Student: A helix phenylalanine, flanked by greasy strand residues, marks this site on a Roadblock/LAMTOR2 domain-containing protein from Alveolata.

The target is: MAGAQTSEVDAVLKGFLTDYPTIIGFVVINADGIPTKWHESMPYERAVIYAALMSDFIAHCKKSLRGLLTGPAESELANVRLRTKEGTEIICVTQTEYTLVVIQNCTGKPWVQDEEAAGAAGGGEAGA

The starting nanobody, numbered sequentially along its chain, is: EVQLVESGGGLVQAGGSLRLSCVASGISANLIFAAWYRQPPGNERDWVATILGYLERYADSVKGRFTVSRDNAKNTLYLQMNSLEPEDTATYYCWDAINDIWGQGTLVTVSS

Predicted complex (target, then binder):
Amino acid sequence: MAGAQTSEVDAVLKGFLTDYPTIIGFVVINADGIPTKWHESMPYERAVIYAALMSDFIAHCKKSLRGLLTGPAESELANVRLRTKEGTEIICVTQTEYTLVVIQNCTGKPWVQDEEAAGAAGGGEAGA
Amino acid sequence: EVQLVESGGGLVQAGGSLRLSCVASGISANLIFAAWYRQPPGNERDWVATILGYLERYADSVKGRFTVSRDNAKNTLYLQMNSLEPEDTATYYCWDAINDIWGQGTLVTVSS
Repeated sequence: MAGAQTSEVDAVLKGFLTDYPTIIGFVVINADGIPTKWHESMPYERAVIYAALMSDFIAHCKKSLRGLLTGPAESELANVRLRTKEGTEIICVTQTEYTLVVIQNCTGKPWVQDEEAAGAAGGGEAGA
Repeated sequence: EVQLVESGGGLVQAGGSLRLSCVASGISANLIFAAWYRQPPGNERDWVATILGYLERYADSVKGRFTVSRDNAKNTLYLQMNSLEPEDTATYYCWDAINDIWGQGTLVTVSS
């Protein structure tokens, strides 16, 4: 049964990648901060990092809103949008106990996956 | 237990509009990753539209006519159906992709 469920979800997610080519990653995070679904090209280790950091960030956002705004409706977080100067966007949407994190390449440049290790690339720096 | 209840179906003339609702209830109920499917009489279930957070995707046969949306405060998924055609006649189902839960369906009949 798990395989059939995974297959249907995979088909739906594949369609999103076709229709939204700027999406380079996503993670669905449960209430415990654990990734439950993520982009097929994203290594699990990256999904875990996004889940941990964005869960902490969302928790701080909720706390800040309650400290800044007084009404319950005014202080409820619906989503957060982060945009770097180069145009990478990280969008977080919360509903009930789940958070969706979407990473979009809005830089206008082809997406290049993060290098594995900061100093480990064999074809790295030749200069000097 | 998560439950999904669809509503808003009915009889409508071709060219008309309907808005379907799917209310999610229960522990861990959510519609952050959810979809609409439809099953025409005597046929298999066909995908209609999916929502993934703020992202939306539609089957070619409904693009430009149907709009999926979500109200986070009400934990409700909507399907706005415009310019309905007789081929849109089906039982429409809501699917929670996280929990693999389906609603019982709501019948839409489009007459010529």

How are changes judged?

Tutor: Each trial alters the template, the best binder so far, and is compared with it. All structures and outcomes are computed, with no measurement behind them.

Student: What does F33W do in CDR1?

Tutor: It ranks worse. Binder F33 rests against target helix residues V9, V12 and L13. Tryptophan may be too bulky there, but the variant has no reliable pose to check.

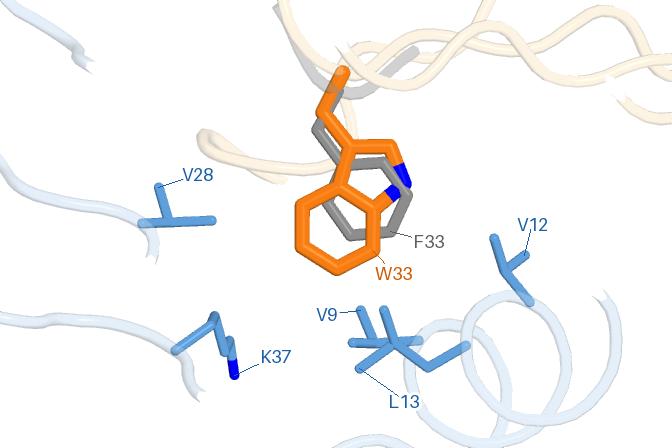
F33W is shown near target V9, V12 and L13, with the old side chain gray, the new orange and the target blue. In every panel, a dashed line is a polar contact in that particular model; the text follows the consensus of the predictions, so the two can differ.

Student: And F33Y/L55R/E56T?

Tutor: Predicted affinity falls sharply, and the docking is uncertain. In the template's CDR2, L55 touches target F16, Y20 and I23, while E56 makes a backbone hydrogen bond to target Y20. Charge may suit that oily patch poorly, though no change is isolated.

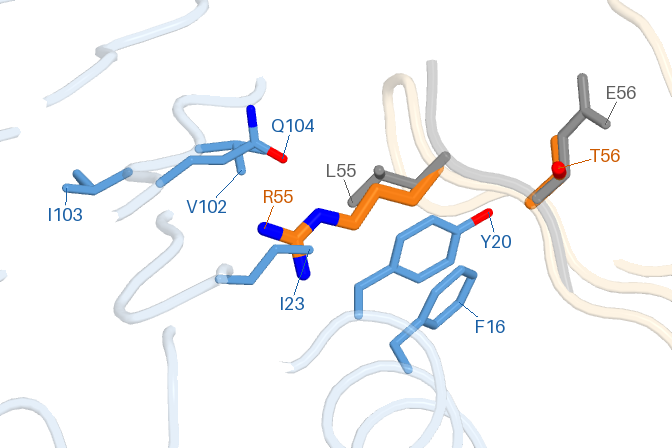
L55R/E56T is overlaid on the earlier pose near target F16, Y20 and I23.

Student: What about S28G/L55P?

Tutor: It comes out far behind, without a dependable pose. Glycine removes the hydroxyl from binder S28, which hydrogen-bonds to target E97, and proline may distort CDR2. Either could contribute.

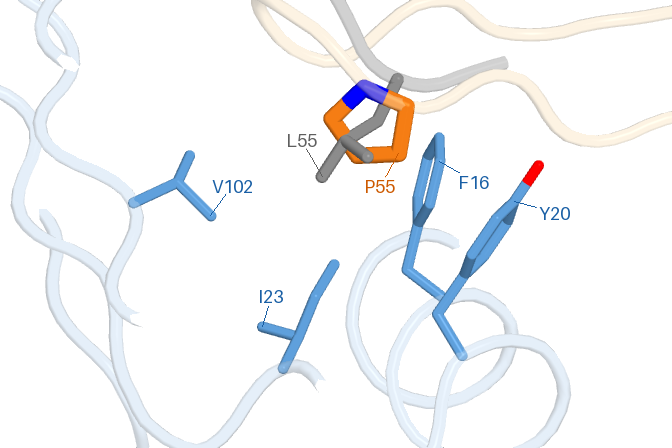
L55P appears beside target F16, Y20 and I23.

Student: How does N30R/F33Y/E56T fare?

Tutor: It is expected to hurt badly. Binder N30 lies against target Q95 and Y98, and tyrosine adds a hydroxyl to a ring facing nonpolar residues. With no trustworthy pose, the cause stays open.

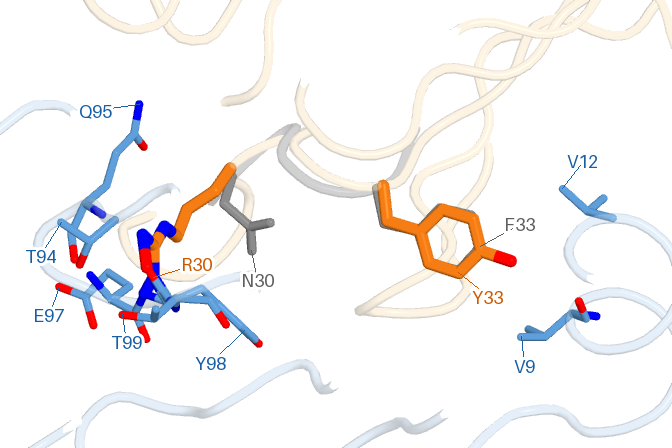
N30R/F33Y appears with target V9, V12, Q95 and Y98.

Student: And Y54F/L55Y/I98P?

Tutor: It ranks better and becomes the template. Binder Y55 keeps leucine's partners, reaches target V102 and hydrogen-bonds to target Q104. Binder F54 stays on target I91, and CDR3's P98 retains target V28 and Y98. Tyrosine's ring and polar tip plausibly suit this patch edge, but the changes share the credit.

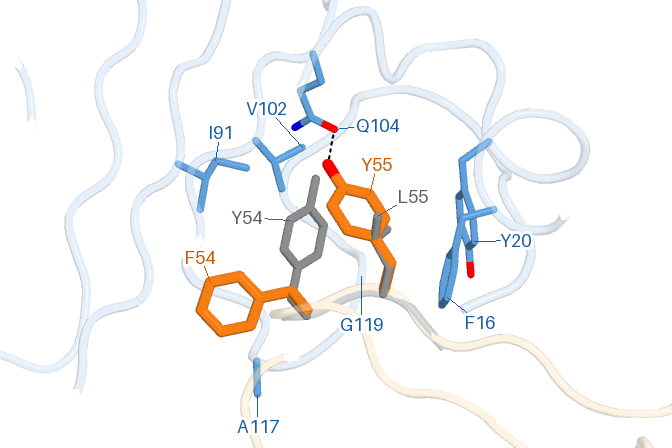
Y54F/L55Y appears near target Y20, I91 and Q104, with the old binder overlaid on the new pose.

Student: What comes of F33Y/I51E?

Tutor: Predicted affinity drops steeply, leaving no credible pose. The hydroxyl may again disturb the helix contact, or charge may unsettle CDR2, where I51 only grazes target F16.

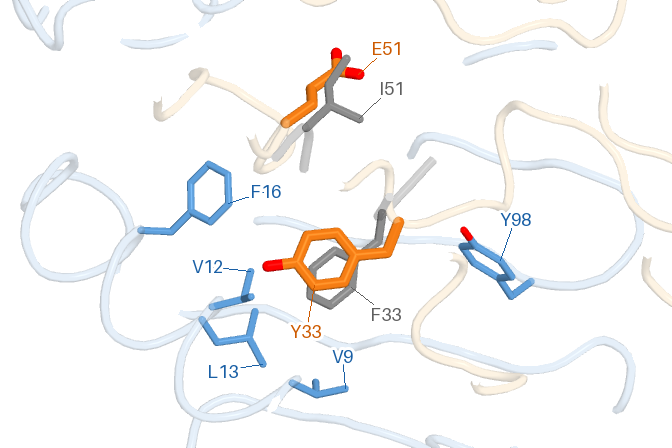
F33Y/I51E is overlaid on the earlier pose near target V12, L13 and F16.

Student: What about G53L/A97V?

Tutor: The pair is expected to enhance affinity and is carried forward. Both small residues hardly reach the target. Now binder L53 meets target V93, while binder V97 meets target V12 and K37, with a backbone hydrogen bond to the latter. Filling gaps probably helps, although the pose also shifts, bringing binder F33 onto target F26 and V28.

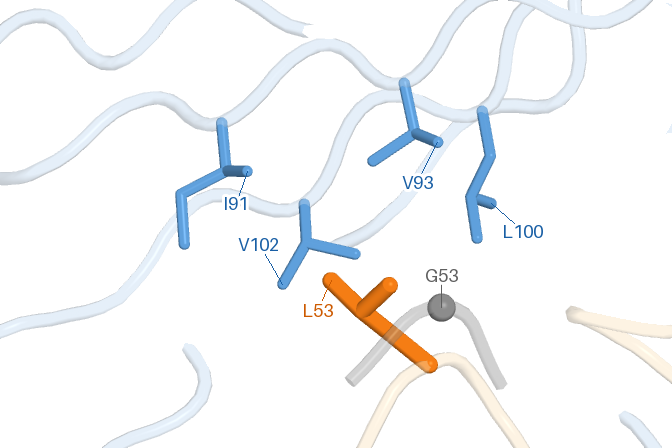
G53L appears among target I91, V93, L100 and V102.

Student: And V97I?

Tutor: It comes out behind in the prediction. Isoleucine keeps target K37 but trades V12 for V9, and binder W95 and W102 lose contact with target E8. The extra carbon may displace CDR3.

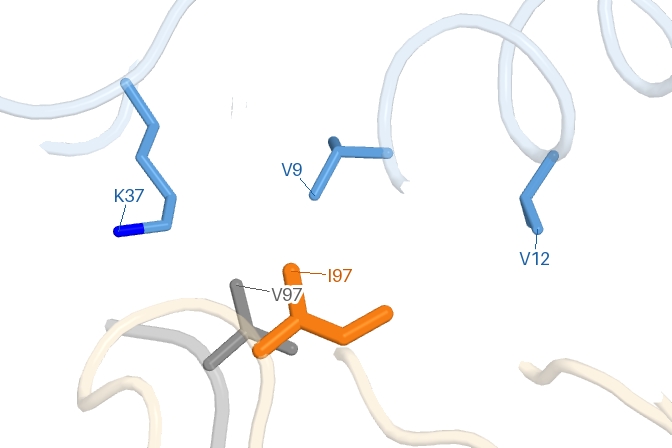
V97I is drawn with target V9, V12 and K37.

Student: What does I32N do?

Tutor: It ranks far worse. In CDR1, I32 nestles among target V93, Q95, Y98 and L100, whereas asparagine merely brushes V93 and L100. Lost nonpolar contact is the likely cost.

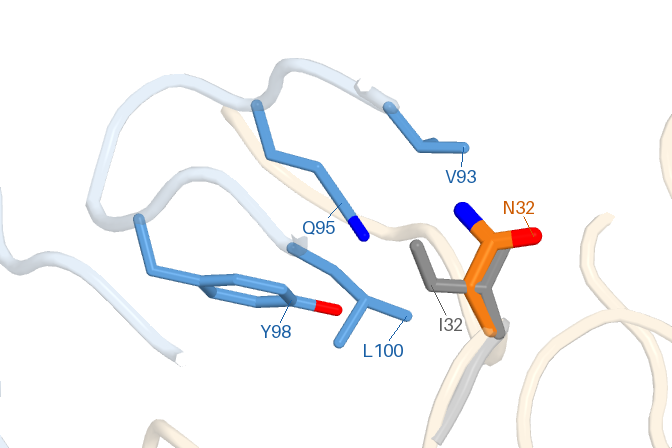
I32N appears near target V93, Y98 and L100, with the old binder overlaid on the new pose.

Student: How about N30I?

Tutor: Predicted affinity rises, making this the template. Binder N30 only skims target Q95, but I30 makes a backbone hydrogen bond to it. Elsewhere, binder R45 gains a salt bridge to target E8, and binder D100 bonds to target A4's backbone. The benefit may come from how the whole binder settles.

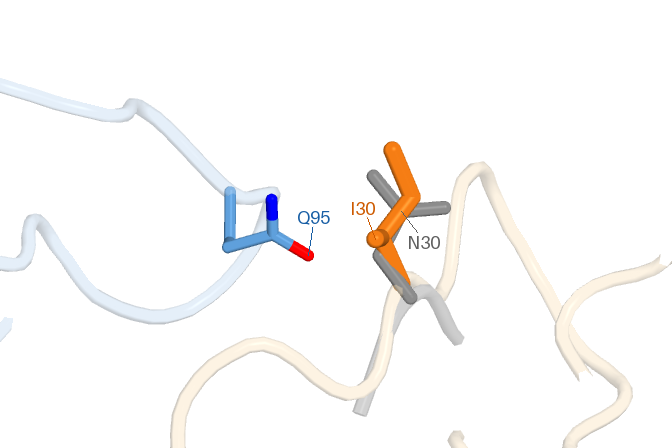
N30I is shown beside target Q95.

Student: And R57S, in CDR2?

Tutor: It is expected to reduce affinity greatly. Binder R57 forms a salt bridge with target D19 and bonds to target K14's backbone. Serine hydrogen-bonds to target D19 and G15, but that apparently cannot replace the charge pairing.

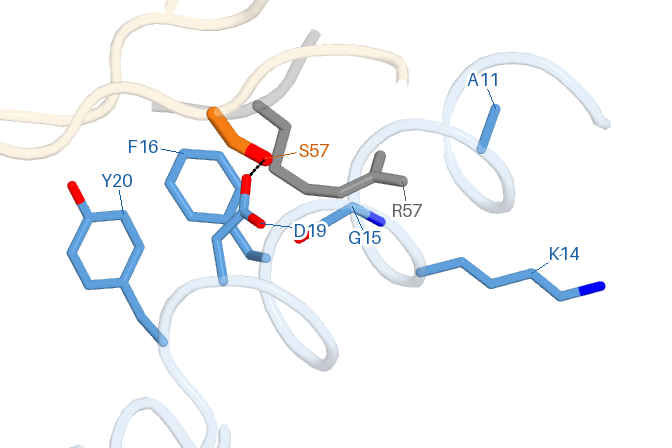
R57S appears with target K14, G15, F16 and D19.

Student: What does I32N do on the present template?

Tutor: It ranks about level, and the template stays. This time asparagine holds target V93 and hydrogen-bonds to target Y98, perhaps offsetting lost packing. A change's effect can depend on its surroundings.

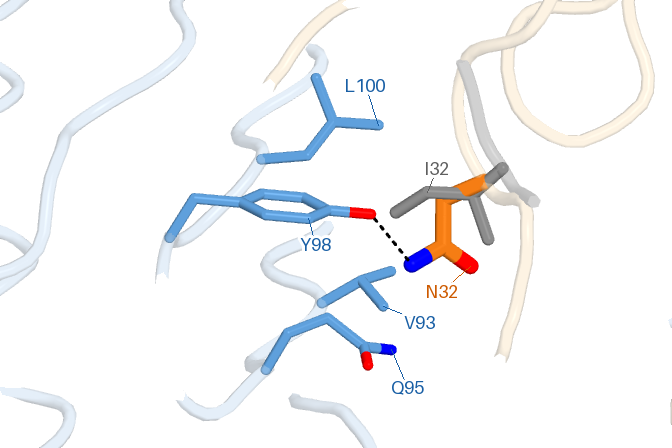
I32N is drawn among target V93, Q95, Y98 and L100.

Student: And N99R, in CDR3?

Tutor: Predicted affinity is essentially unchanged, so it is not kept. Arginine retains contact with target Y98, adding a hydrogen bond to target Q95 and a salt bridge to target E97. The contacts do not explain why no gain follows.

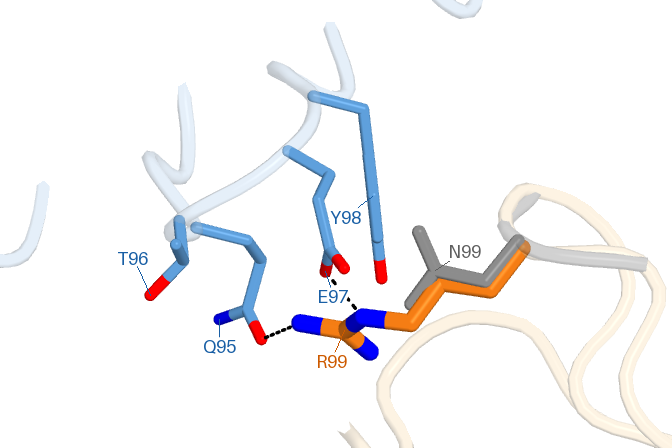
N99R appears beside target Q95, E97 and Y98.

Student: What about S28N?

Tutor: The ranking holds steady, and serine stays. Either residue only grazes target Q95 and T96, so little seems at stake.

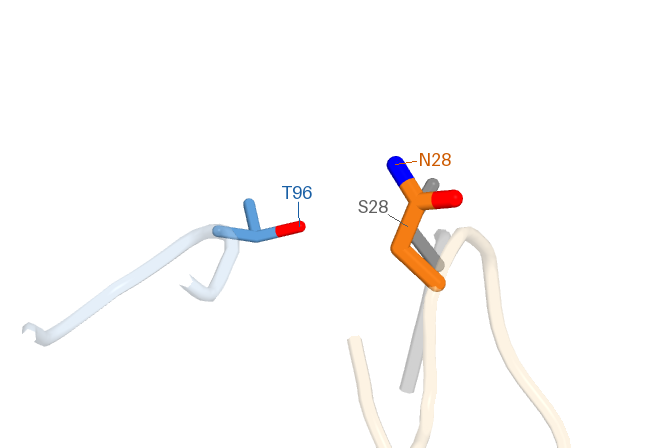
S28N is shown near target T96.

Student: How does I27F/S28G/D100T fare?

Tutor: It comes out far behind. Binder F27 gains contact with target T96 and E97, but T100 loses the bond to target A4. The pose shifts, and binder I30 loses its bond to target Q95. These losses may outweigh the gain, though no single change can be blamed.

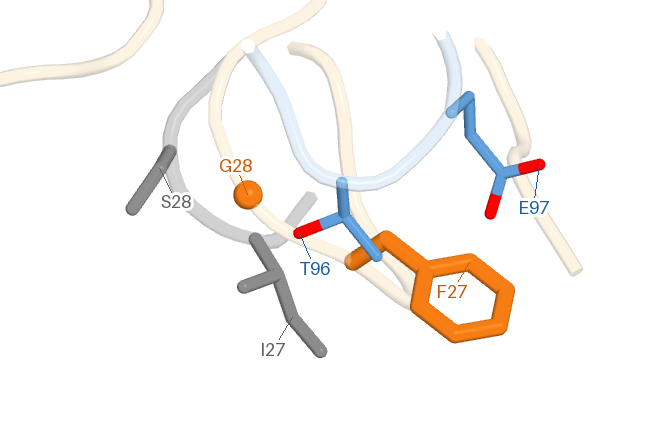
I27F/S28G appears with target T96 and E97.

Student: And V97I on this template?

Tutor: It is expected to hurt severely. Isoleucine again leaves target V12, and binder R45 and W102 lose target E8. Space here seems to suit valine's size.

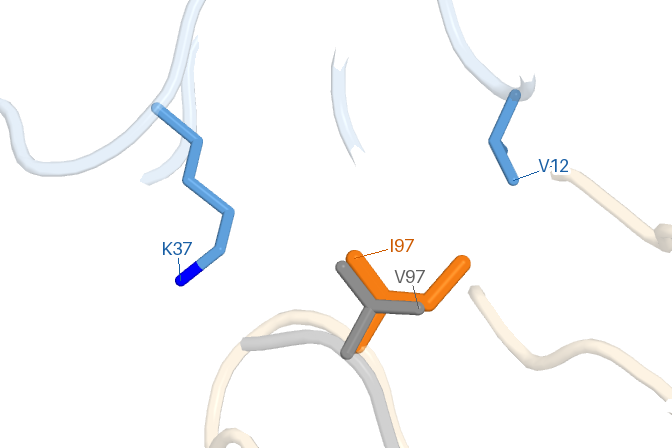
V97I is shown beside target V12 and K37.

Student: What comes of L52A/F54D/N99R?

Tutor: Predicted affinity falls sharply. Binder A52 keeps target F16 and F26 but loses L100. Binder D54 gives up target I91 and scarcely reaches target R81. Since N99R alone is neutral, stripping nonpolar surface from CDR2 is the likelier cause.

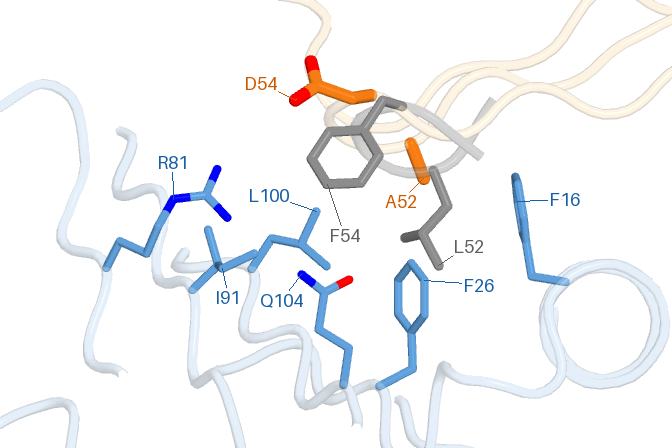
L52A/F54D appears with target F16, F26, R81, I91 and L100.

Student: Which design ranks best overall?

Tutor: The one carrying N30I/G53L/Y54F/L55Y/A97V/I98P, which is predicted to be far ahead of the start.

Its sequence is: EVQLVESGGGLVQAGGSLRLSCVASGISAILIFAAWYRQPPGNERDWVATILLFYERYADSVKGRFTVSRDNAKNTLYLQMNSLEPEDTATYYCWDVPNDIWGQGTLVTVSS

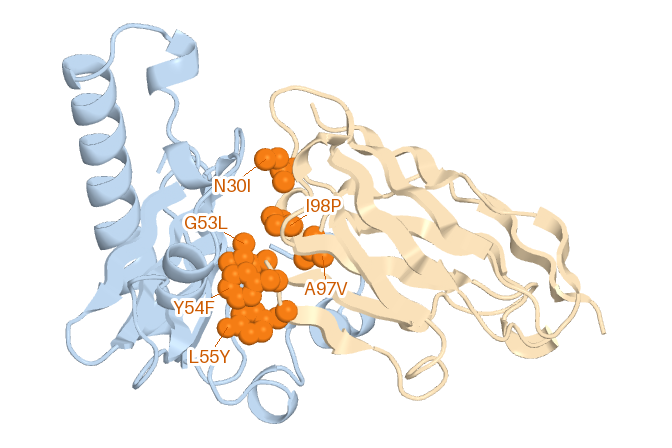
The final complex shows the target pale blue, the binder pale orange and the changed side chains as orange spheres.

Student: So what does this target want from a binder?

Tutor: The predictions favor broad nonpolar coverage of its helix and strands. Binder F33 covers target V12, L13, F26 and V28, binder L52 covers target F16 and L100, and binder L53 and F54 cover target I91. In CDR3, valine at 97 fits against target V12, with proline beside it on target V28 and Y98. In CDR1, isoleucine is favored at 30 and is the safer choice at 32.

Around that core, they favor polar anchors: binder R57 with target D19 most clearly, and perhaps binder Y55, R45 and D100 with target Q104, E8 and A4, respectively.

They disfavor tryptophan at binder position 33, serine at 57 and isoleucine at 97. Tyrosine at 33, proline at 55 and charges at 51, 54 or 55 also look risky, though these appear only in combined changes.